Fitting a nanobody to a cyclophilin-like domain

One tyrosine stands out at this binding site. It sits on a target loop, offering its ring to the nanobody's framework and its backbone to hydrogen bonds. Nearby are several prolines, and strands bearing aromatic side chains and a glutamate. The target is a cyclophilin TM1367-like domain-containing protein from Candidatus Verstraetearchaeota, possibly just one domain of it.

Target sequence: MPSSKESEIPILIEFESAKAEGVLSRILSPRTVESIVGALPFTSRTFLWKEEIYFETPVSAGPEKPRSTVTPGTLAYWPPSRAFCVFFGDSQPYSPVNVVGKLVSPLEAVRRVKRGEWVTVRMKC

Starting nanobody, 118 residues: QVQLQESGGGLVQPGGSLRLSCAASGFTISDYAMSWVRQAPGEGREWVSSIWDGDDTTYYADSVKGRFTIARDNVKNTLYLLMDSLKSDDTAVYYCARIRSPAYADSWGQGTQVTVSS

Predicted structure:
Amino acid sequence: MPSSKESEIPILIEFESAKAEGVLSRILSPRTVESIVGALPFTSRTFLWKEEIYFETPVSAGPEKPRSTVTPGTLAYWPPSRAFCVFFGDSQPYSPVNVVGKLVSPLEAVRRVKRGEWVTVRMKC
Amino acid sequence: QVQLQESGGGLVQPGGSLRLSCAASGFTISDYAMSWVRQAPGEGREWVSSIWDGDDTTYYADSVKGRFTIARDNVKNTLYLLMDSLKSDDTAVYYCARIRSPAYADSWGQGTQVTVSS
């Protein structure tokens, strides 16, 4: 079982229609990732816009090395709405994000996700 | 009901300055993350600057950092972009946008043209 001190923390992102694996990386945003890990597991409601899945979290974190360019598979945190974001295509942010990790599962796994699904994020044990 | 109206664009020489304004109606701008996004001829939209709700933390693209300043006036419900040291590469239509998630802007203005002639 990975400890909370490891640089990469495997997680599961479980939607009603799909399950995806990801990895949080402390190197990318150490304080943001620490806060997310401390809040796992959590459940939320999914929003969808083009190739971006996002949902609110119980995490409150400020900016941490925010970036305006992402790649498909990026996991990010967006402080204004305390949101966890999954980028799974060519969409780019119009507001910078704290990059926190990447999907391990194929991008196709999350393309089935629909707006309004419940989602649970938890540590992969 | 939600409207964003940009103004203040124009023709300016390299090294010049402009102040863009974005008047908002139908919502309170301090409650939302707001961005300036620009589009040069034949190019995609390029993020320029953001101001986040709450503590008004500001962010800038590397290409404009140190030259541009985003600010908001909550009394006038207006977002500003103060542009200094303008270069020909800054020529674009500048849009004000209300941001709902990182990749999702649910309201855009009509844009204001900035032309920096060299």

Numbering runs sequentially along each chain and follows no antibody scheme. All structures and binding effects here come from computation, with no laboratory measurement.

That tyrosine is the target's Tyr94, and the binder's Val37, Trp47 and Trp108 gather around it. The binder's CDR2 loop covers the target's prolines, while CDR3 reaches its Trp49, Glu52, Tyr54 and Trp78. Each round mutates the parent sequence, meaning the best design so far, and is judged against it.

Round 1 changes the binder's Ser35 to Tyr, in CDR1, and is predicted to weaken binding greatly. The serine hydrogen-bonds to the backbone of target Tyr94, whereas the variant cannot be placed reliably on the target. A bulky ring probably does not fit where a small hydroxyl approaches the main chain.

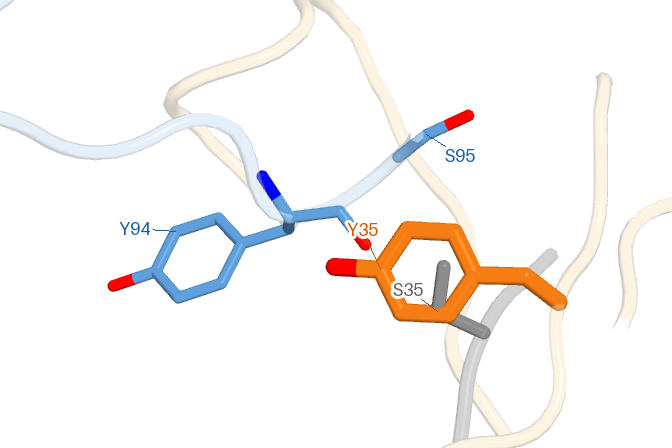
Ser35 to Tyr, with the old side chain in gray, the new one in orange, and target Tyr94 and Ser95 in blue. Throughout, dashed lines are the polar contacts of just the one model drawn; a bond that most other predictions lack is treated as absent in the text.

Round 2 pairs Pro102 to Asn with Ala103 to Ser in CDR3, giving a much poorer predicted binder. The proline nestles among target residues including Trp78, Phe87 and Val97, and the alanine's backbone hydrogen-bonds to target Trp49 and Glu52. No dependable complex emerges. A polar amide may suit that greasy pocket badly, though either mutation could be responsible.

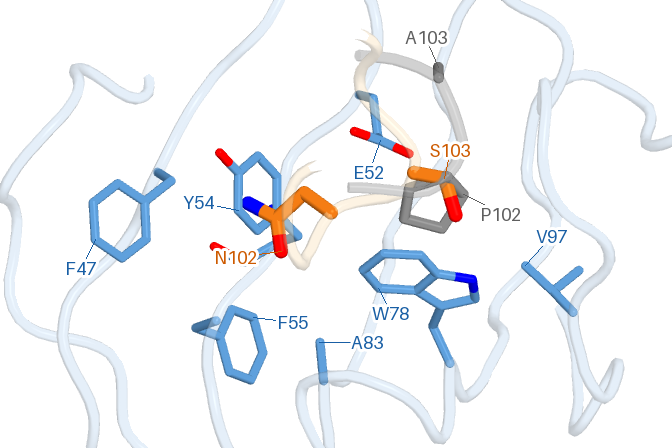
Pro102 to Asn and Ala103 to Ser, overlaid on the parent's pose near target Glu52, Tyr54 and Trp78.

In round 3, Ser101 to Lys is expected to hurt badly. This CDR3 serine hydrogen-bonds to target Glu52 and rests against target Tyr54. Lysine could in principle pair with the glutamate, but the variant's placement is uncertain. Its long chain may simply need too much room.

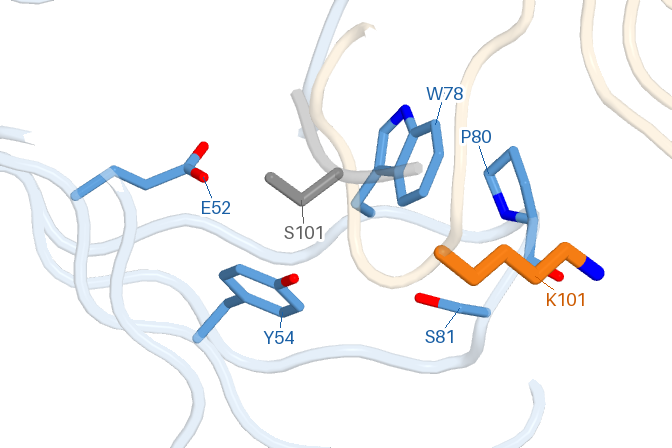
Ser101 to Lys, overlaid on the parent's pose beside target Glu52, Tyr54 and Trp78.

Round 4 combines Ser35 to Tyr with Tyr59 to Arg, and the variant is predicted to bind far more weakly. The parent's Tyr59, in CDR2, lies across target Pro63, Pro66 and Pro96, while the variant finds no convincing binding position. Since Ser35 to Tyr does that alone, little can be inferred about the arginine.

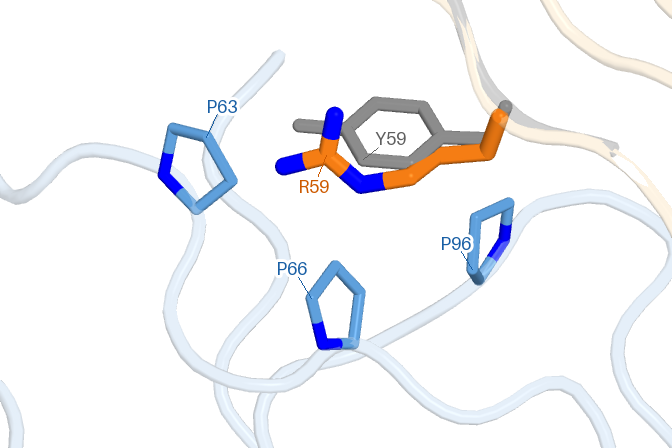
Tyr59 to Arg, overlaid on the parent's pose by target Pro63, Pro66 and Pro96.

Asp53 to Phe and Ile99 to Thr, in round 5, also make a much poorer predicted binder. The CDR2 aspartate only grazes target Pro80, while the CDR3 isoleucine presses against target Trp78 and Ser95. The new complex is too uncertain to read. Lost hydrophobic surface at binder position 99 is one plausible cause, and added bulk at 53 another.

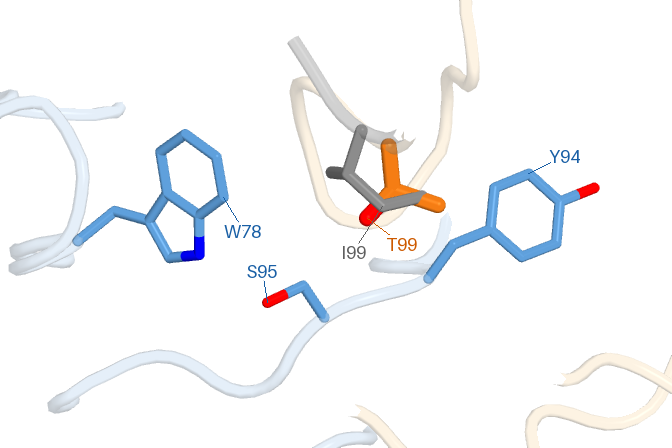
Ile99 to Thr, overlaid on the parent's pose with target Trp78, Tyr94 and Ser95.

Round 6 mutates Ile99 to Leu, which is predicted to strengthen binding. Leucine keeps the contacts with target Trp78 and Ser95 and also reaches Tyr94. The two side chains are isomers, so moving the branch one carbon outward seems to give a better fit with the same hydrophobic bulk. This variant becomes the parent sequence.

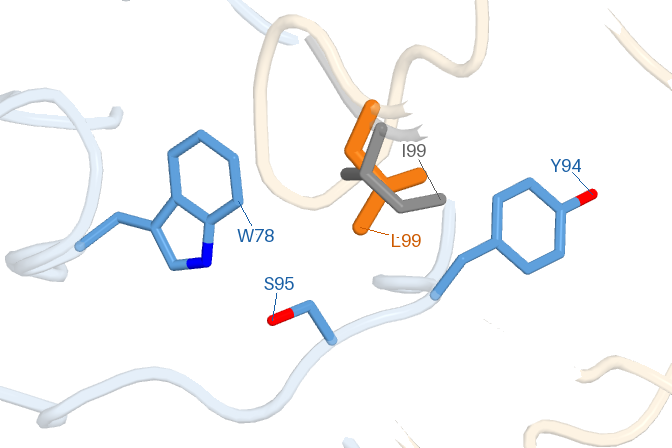
Ile99 to Leu among target Trp78, Tyr94 and Ser95.

With Trp52 to Phe in CDR2, the round 7 nanobody is predicted to bind more tightly. Both rings touch target Pro63, Pro79, Pro80 and Pro96, but phenylalanine gives up a hydrogen bond to target Ser95. The contacts alone do not explain the gain. Aromatic faces pair well with prolines, and perhaps the smaller ring settles more easily. The mutation is carried forward.

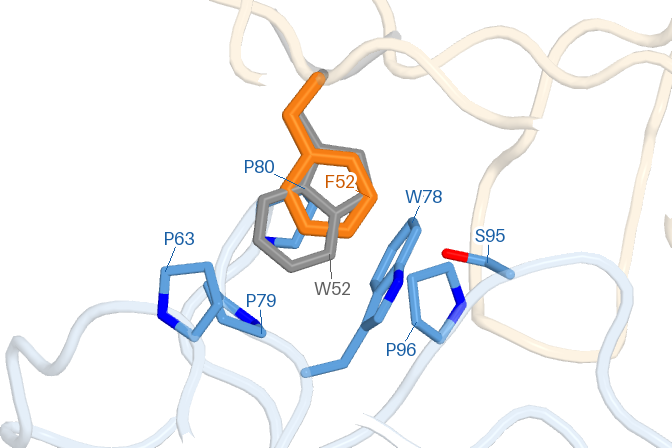
Trp52 to Phe with target Pro63, Pro79, Pro80, Ser95 and Pro96.

Round 8 takes Pro102 to Ala and leaves predicted binding about the same. Alanine retains the contact with target Trp78 and the backbone hydrogen bond to Tyr94, but no longer reaches Cys85, Phe87, Pro93 or Val97. The binder's Ala103 also loses its bond to target Trp49. Filling the whole pocket is apparently optional. The parent sequence keeps proline.

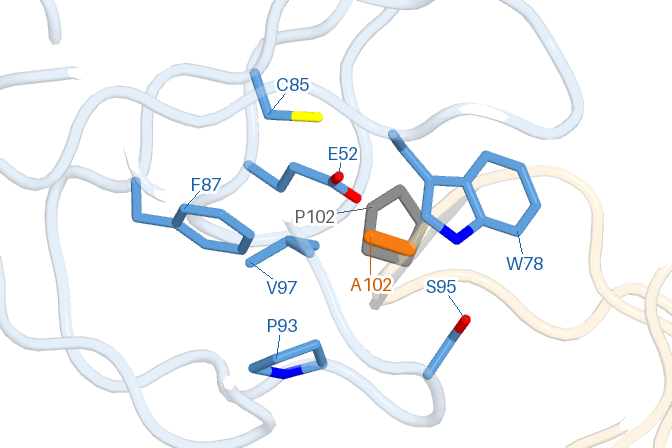
Pro102 to Ala facing target Trp78, Cys85, Phe87, Pro93 and Val97.

Round 9 brings Arg100 to Leu and Tyr104 to Asn, both in CDR3, and yields a better predicted binder. Leucine, like arginine, only brushes target Tyr54, Trp78 and Ser81. Asparagine stays against target Trp49 and adds a hydrogen bond to Tyr54, although the binder's Trp47 loses its bond to the target's Tyr94 backbone. The new bond may contribute, but neither mutation is tested alone. Both join the parent sequence.

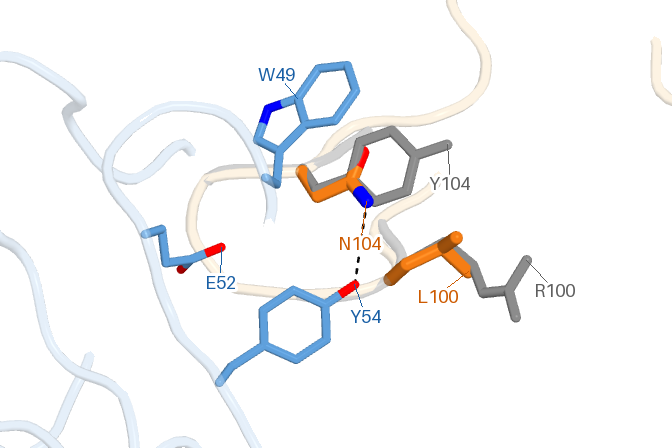
Tyr104 to Asn and Arg100 to Leu near target Trp49, Glu52 and Tyr54.

Tyr59 to Trp, in round 10, is expected to hurt. Either ring lies against target Pro63, Pro66 and Pro96, so the contacts offer no clear reason. The larger ring may sit less comfortably on this patch, and tyrosine stays.

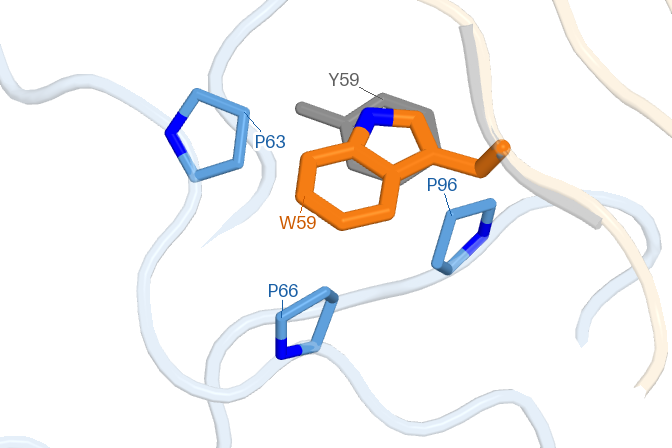
Tyr59 to Trp against target Pro63, Pro66 and Pro96.

Round 11 changes Leu100 to Tyr and Asn104 to Leu, and the result is expected to be a much weaker binder. The tyrosine remains at the fringe of the interface. Leucine at binder position 104 still touches target Trp49, but its side chain cannot hydrogen-bond to Tyr54. That fits a useful role for the amide, though the new ring could also be costly.

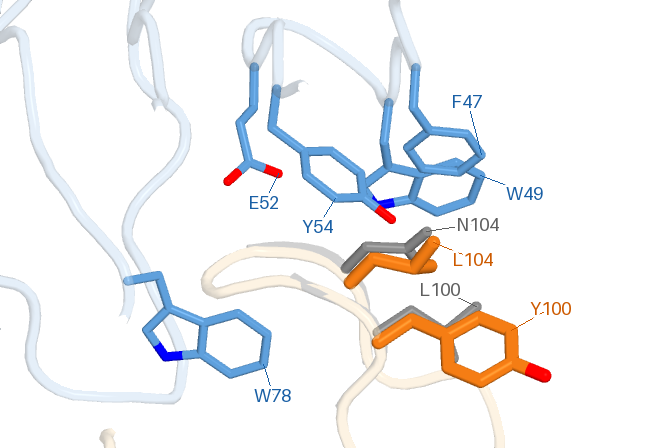
Asn104 to Leu and Leu100 to Tyr near target Trp49, Tyr54 and Trp78.

In round 12, Ala103 to Phe makes little difference to predicted binding. This CDR3 residue keeps its backbone bonds to target Trp49 and Glu52, and the ring adds contacts with target Val70, Phe87, Ser91, Gln92 and Pro93. Meanwhile the binder's Pro102 loses touch with target Pro93, so gains and losses may cancel. Alanine remains.

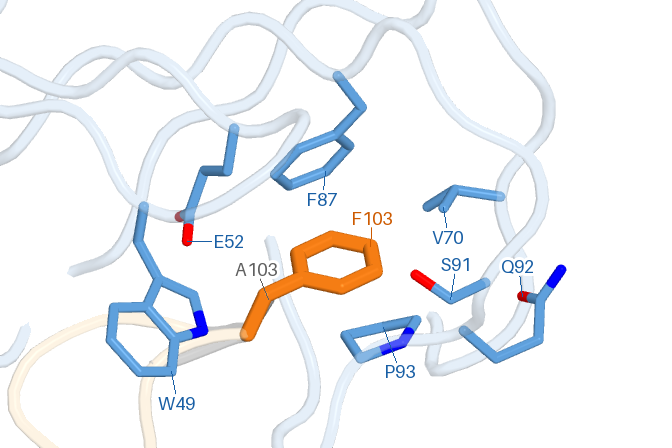
Ala103 to Phe among target Glu52, Val70, Phe87, Gln92 and Pro93.

Round 13 tries Ala103 to Lys, and predicted binding is again essentially unchanged. The backbone bonds persist, while lysine runs along target Phe87, Gln92 and Pro93 and hydrogen-bonds to Ser91. The binder's Pro102 again parts from target Pro93. With such different side chains faring alike, position 103 probably contributes mainly through its backbone. The parent sequence stands.

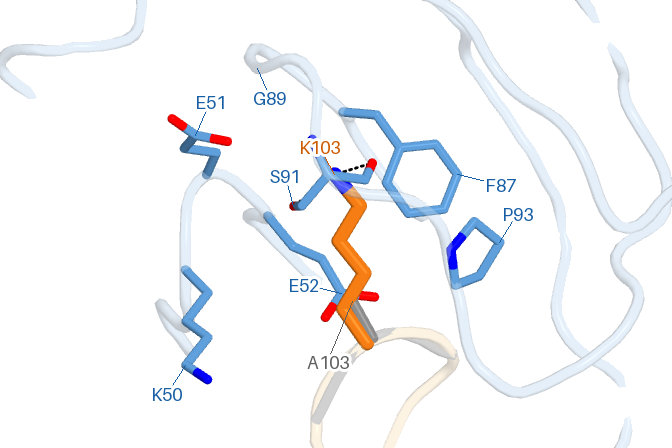
Ala103 to Lys alongside target Glu52, Phe87, Ser91 and Pro93.

Together, Leu99 to Phe and Leu100 to Ile in round 14 are predicted to weaken binding sharply. Phenylalanine holds on to target Tyr94 and Ser95 but loses Trp78, and isoleucine hardly meets the target. Contacts shift elsewhere too: binder Arg45 gains target Tyr94, while binder Ala33 leaves target Trp78 and binder Tyr59 leaves target Pro96. The larger ring may be nudging the whole nanobody aside, though its effect is not isolated.

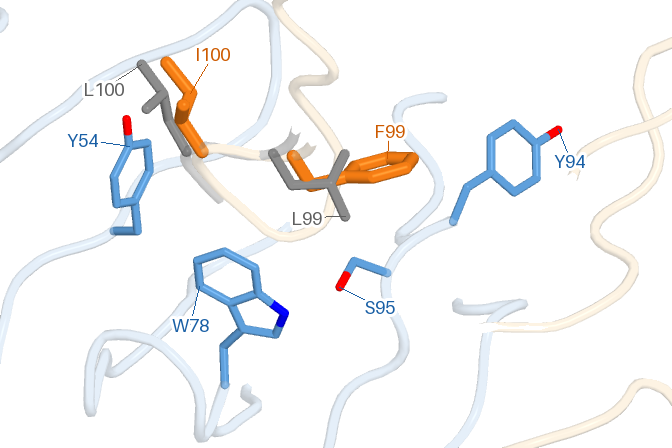
Leu99 to Phe and Leu100 to Ile with target Tyr54, Trp78, Tyr94 and Ser95.

Round 15 turns Pro102 to Gly, producing a far poorer predicted binder. Proline occupies the pocket by target Trp78 and bonds through its backbone to Tyr94, but the glycine variant has no trustworthy placement. Since alanine was tolerated in an earlier parent, the loop may need at least a methyl group here, for packing or to limit its flexibility.

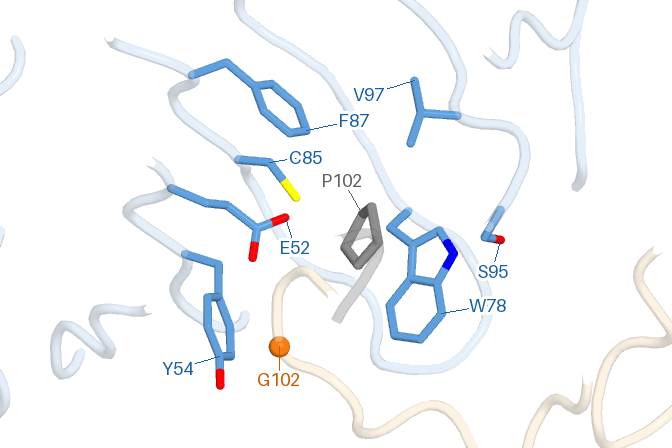
Pro102 to Gly, overlaid on the parent's pose by target Trp78, Cys85, Phe87 and Val97.

Pro102 to Arg, in round 16, is expected to hurt severely. The proline's snug seat gives way to a complex too doubtful to interpret. Arginine is long and charged, and a compact, mostly nonpolar pocket probably accommodates neither property.

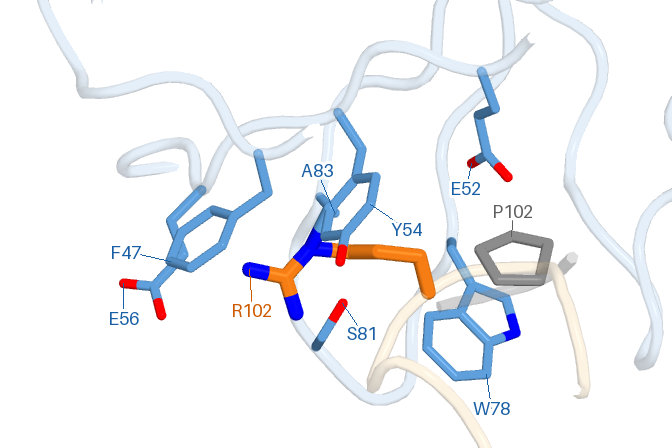
Pro102 to Arg near target Glu52, Tyr54, Glu56 and Trp78.

Round 17 changes Leu100 to Phe, and the nanobody is predicted to bind much more weakly. Where leucine skims the surface, phenylalanine leans on target Trp49 and Tyr54. Binder Asn104 gains hydrogen bonds to target Trp49 and Glu52, but binder Ala103 loses its backbone bond to the former and its packing against the latter. The ring appears to make its contacts at the price of displacing CDR3.

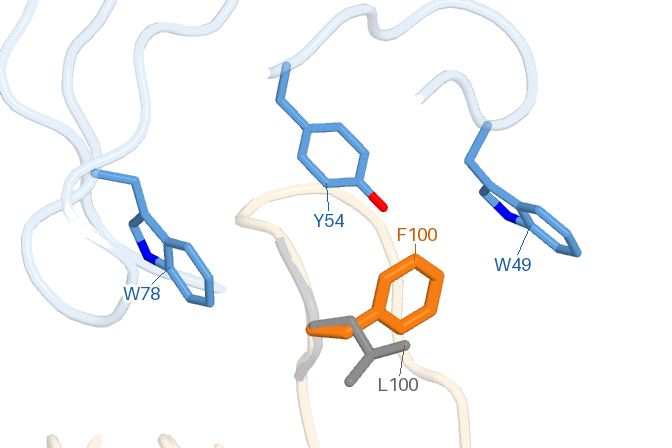
Leu100 to Phe beside target Trp49, Tyr54 and Trp78.

After Ser101 to Met in round 18, the design is expected to be a far weaker binder. Methionine touches target Phe47 and Tyr54 but forfeits the hydrogen bond to Glu52. Binder Pro102 also slips off target Phe87 and Pro93, and binder Asn104 loses its bond to target Tyr54. Taken with the lysine result, this suggests a need for a small polar residue.

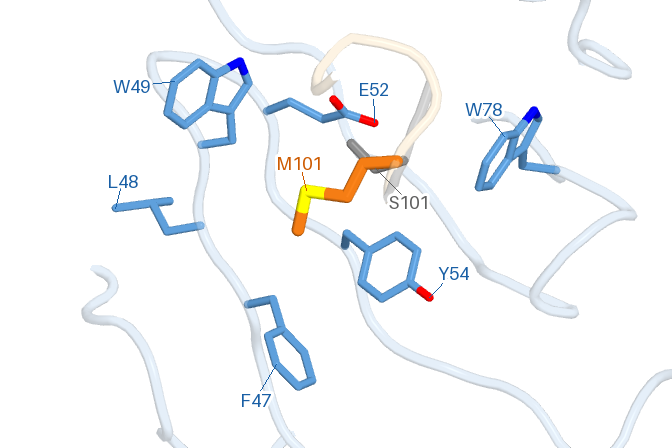
Ser101 to Met among target Phe47, Trp49, Glu52 and Tyr54.

The best design overall is the parent sequence from round 9, carrying Trp52 to Phe, Ile99 to Leu, Arg100 to Leu and Tyr104 to Asn. It is a far better predicted binder than the start, and its interface is modelled with confidence.

Final sequence: QVQLQESGGGLVQPGGSLRLSCAASGFTISDYAMSWVRQAPGEGREWVSSIFDGDDTTYYADSVKGRFTIARDNVKNTLYLLMDSLKSDDTAVYYCARLLSPANADSWGQGTQVTVSS

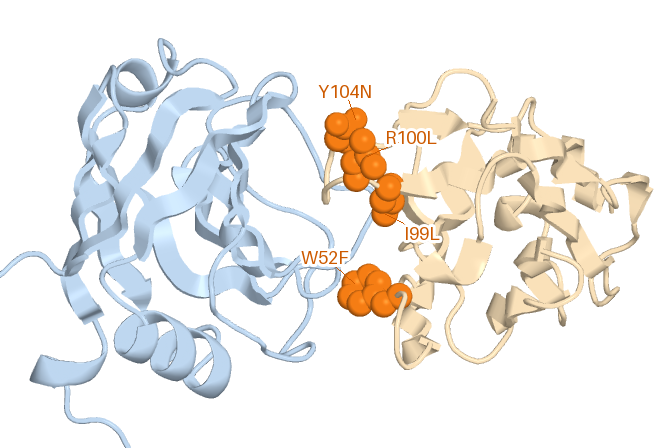
The whole final complex, with the target in pale blue, the binder in pale orange and side chains that differ from the start as orange spheres.

The predictions favor a binder that surrounds the target's Tyr94, with hydrophobic Val37, Trp47 and Trp108 against it and a small Ser35 bonding to its backbone. Leucine at binder position 99 links that tyrosine to target Trp78. Over the target's prolines, single aromatic rings are preferred: phenylalanine at binder position 52 and tyrosine at 59 each fare better than tryptophan.

Further along CDR3, the predictions favor serine at 101 to bond with target Glu52, and compact, nonpolar proline or alanine at 102. Position 103 accepts varied side chains while its backbone bonds hold. Leucine at 100 and asparagine at 104 are favored as a pair, with the amide reaching target Tyr54. The choices to avoid, on these predictions, are a bulky ring at binder position 35 or 100, a long side chain at 101, and glycine or arginine at 102.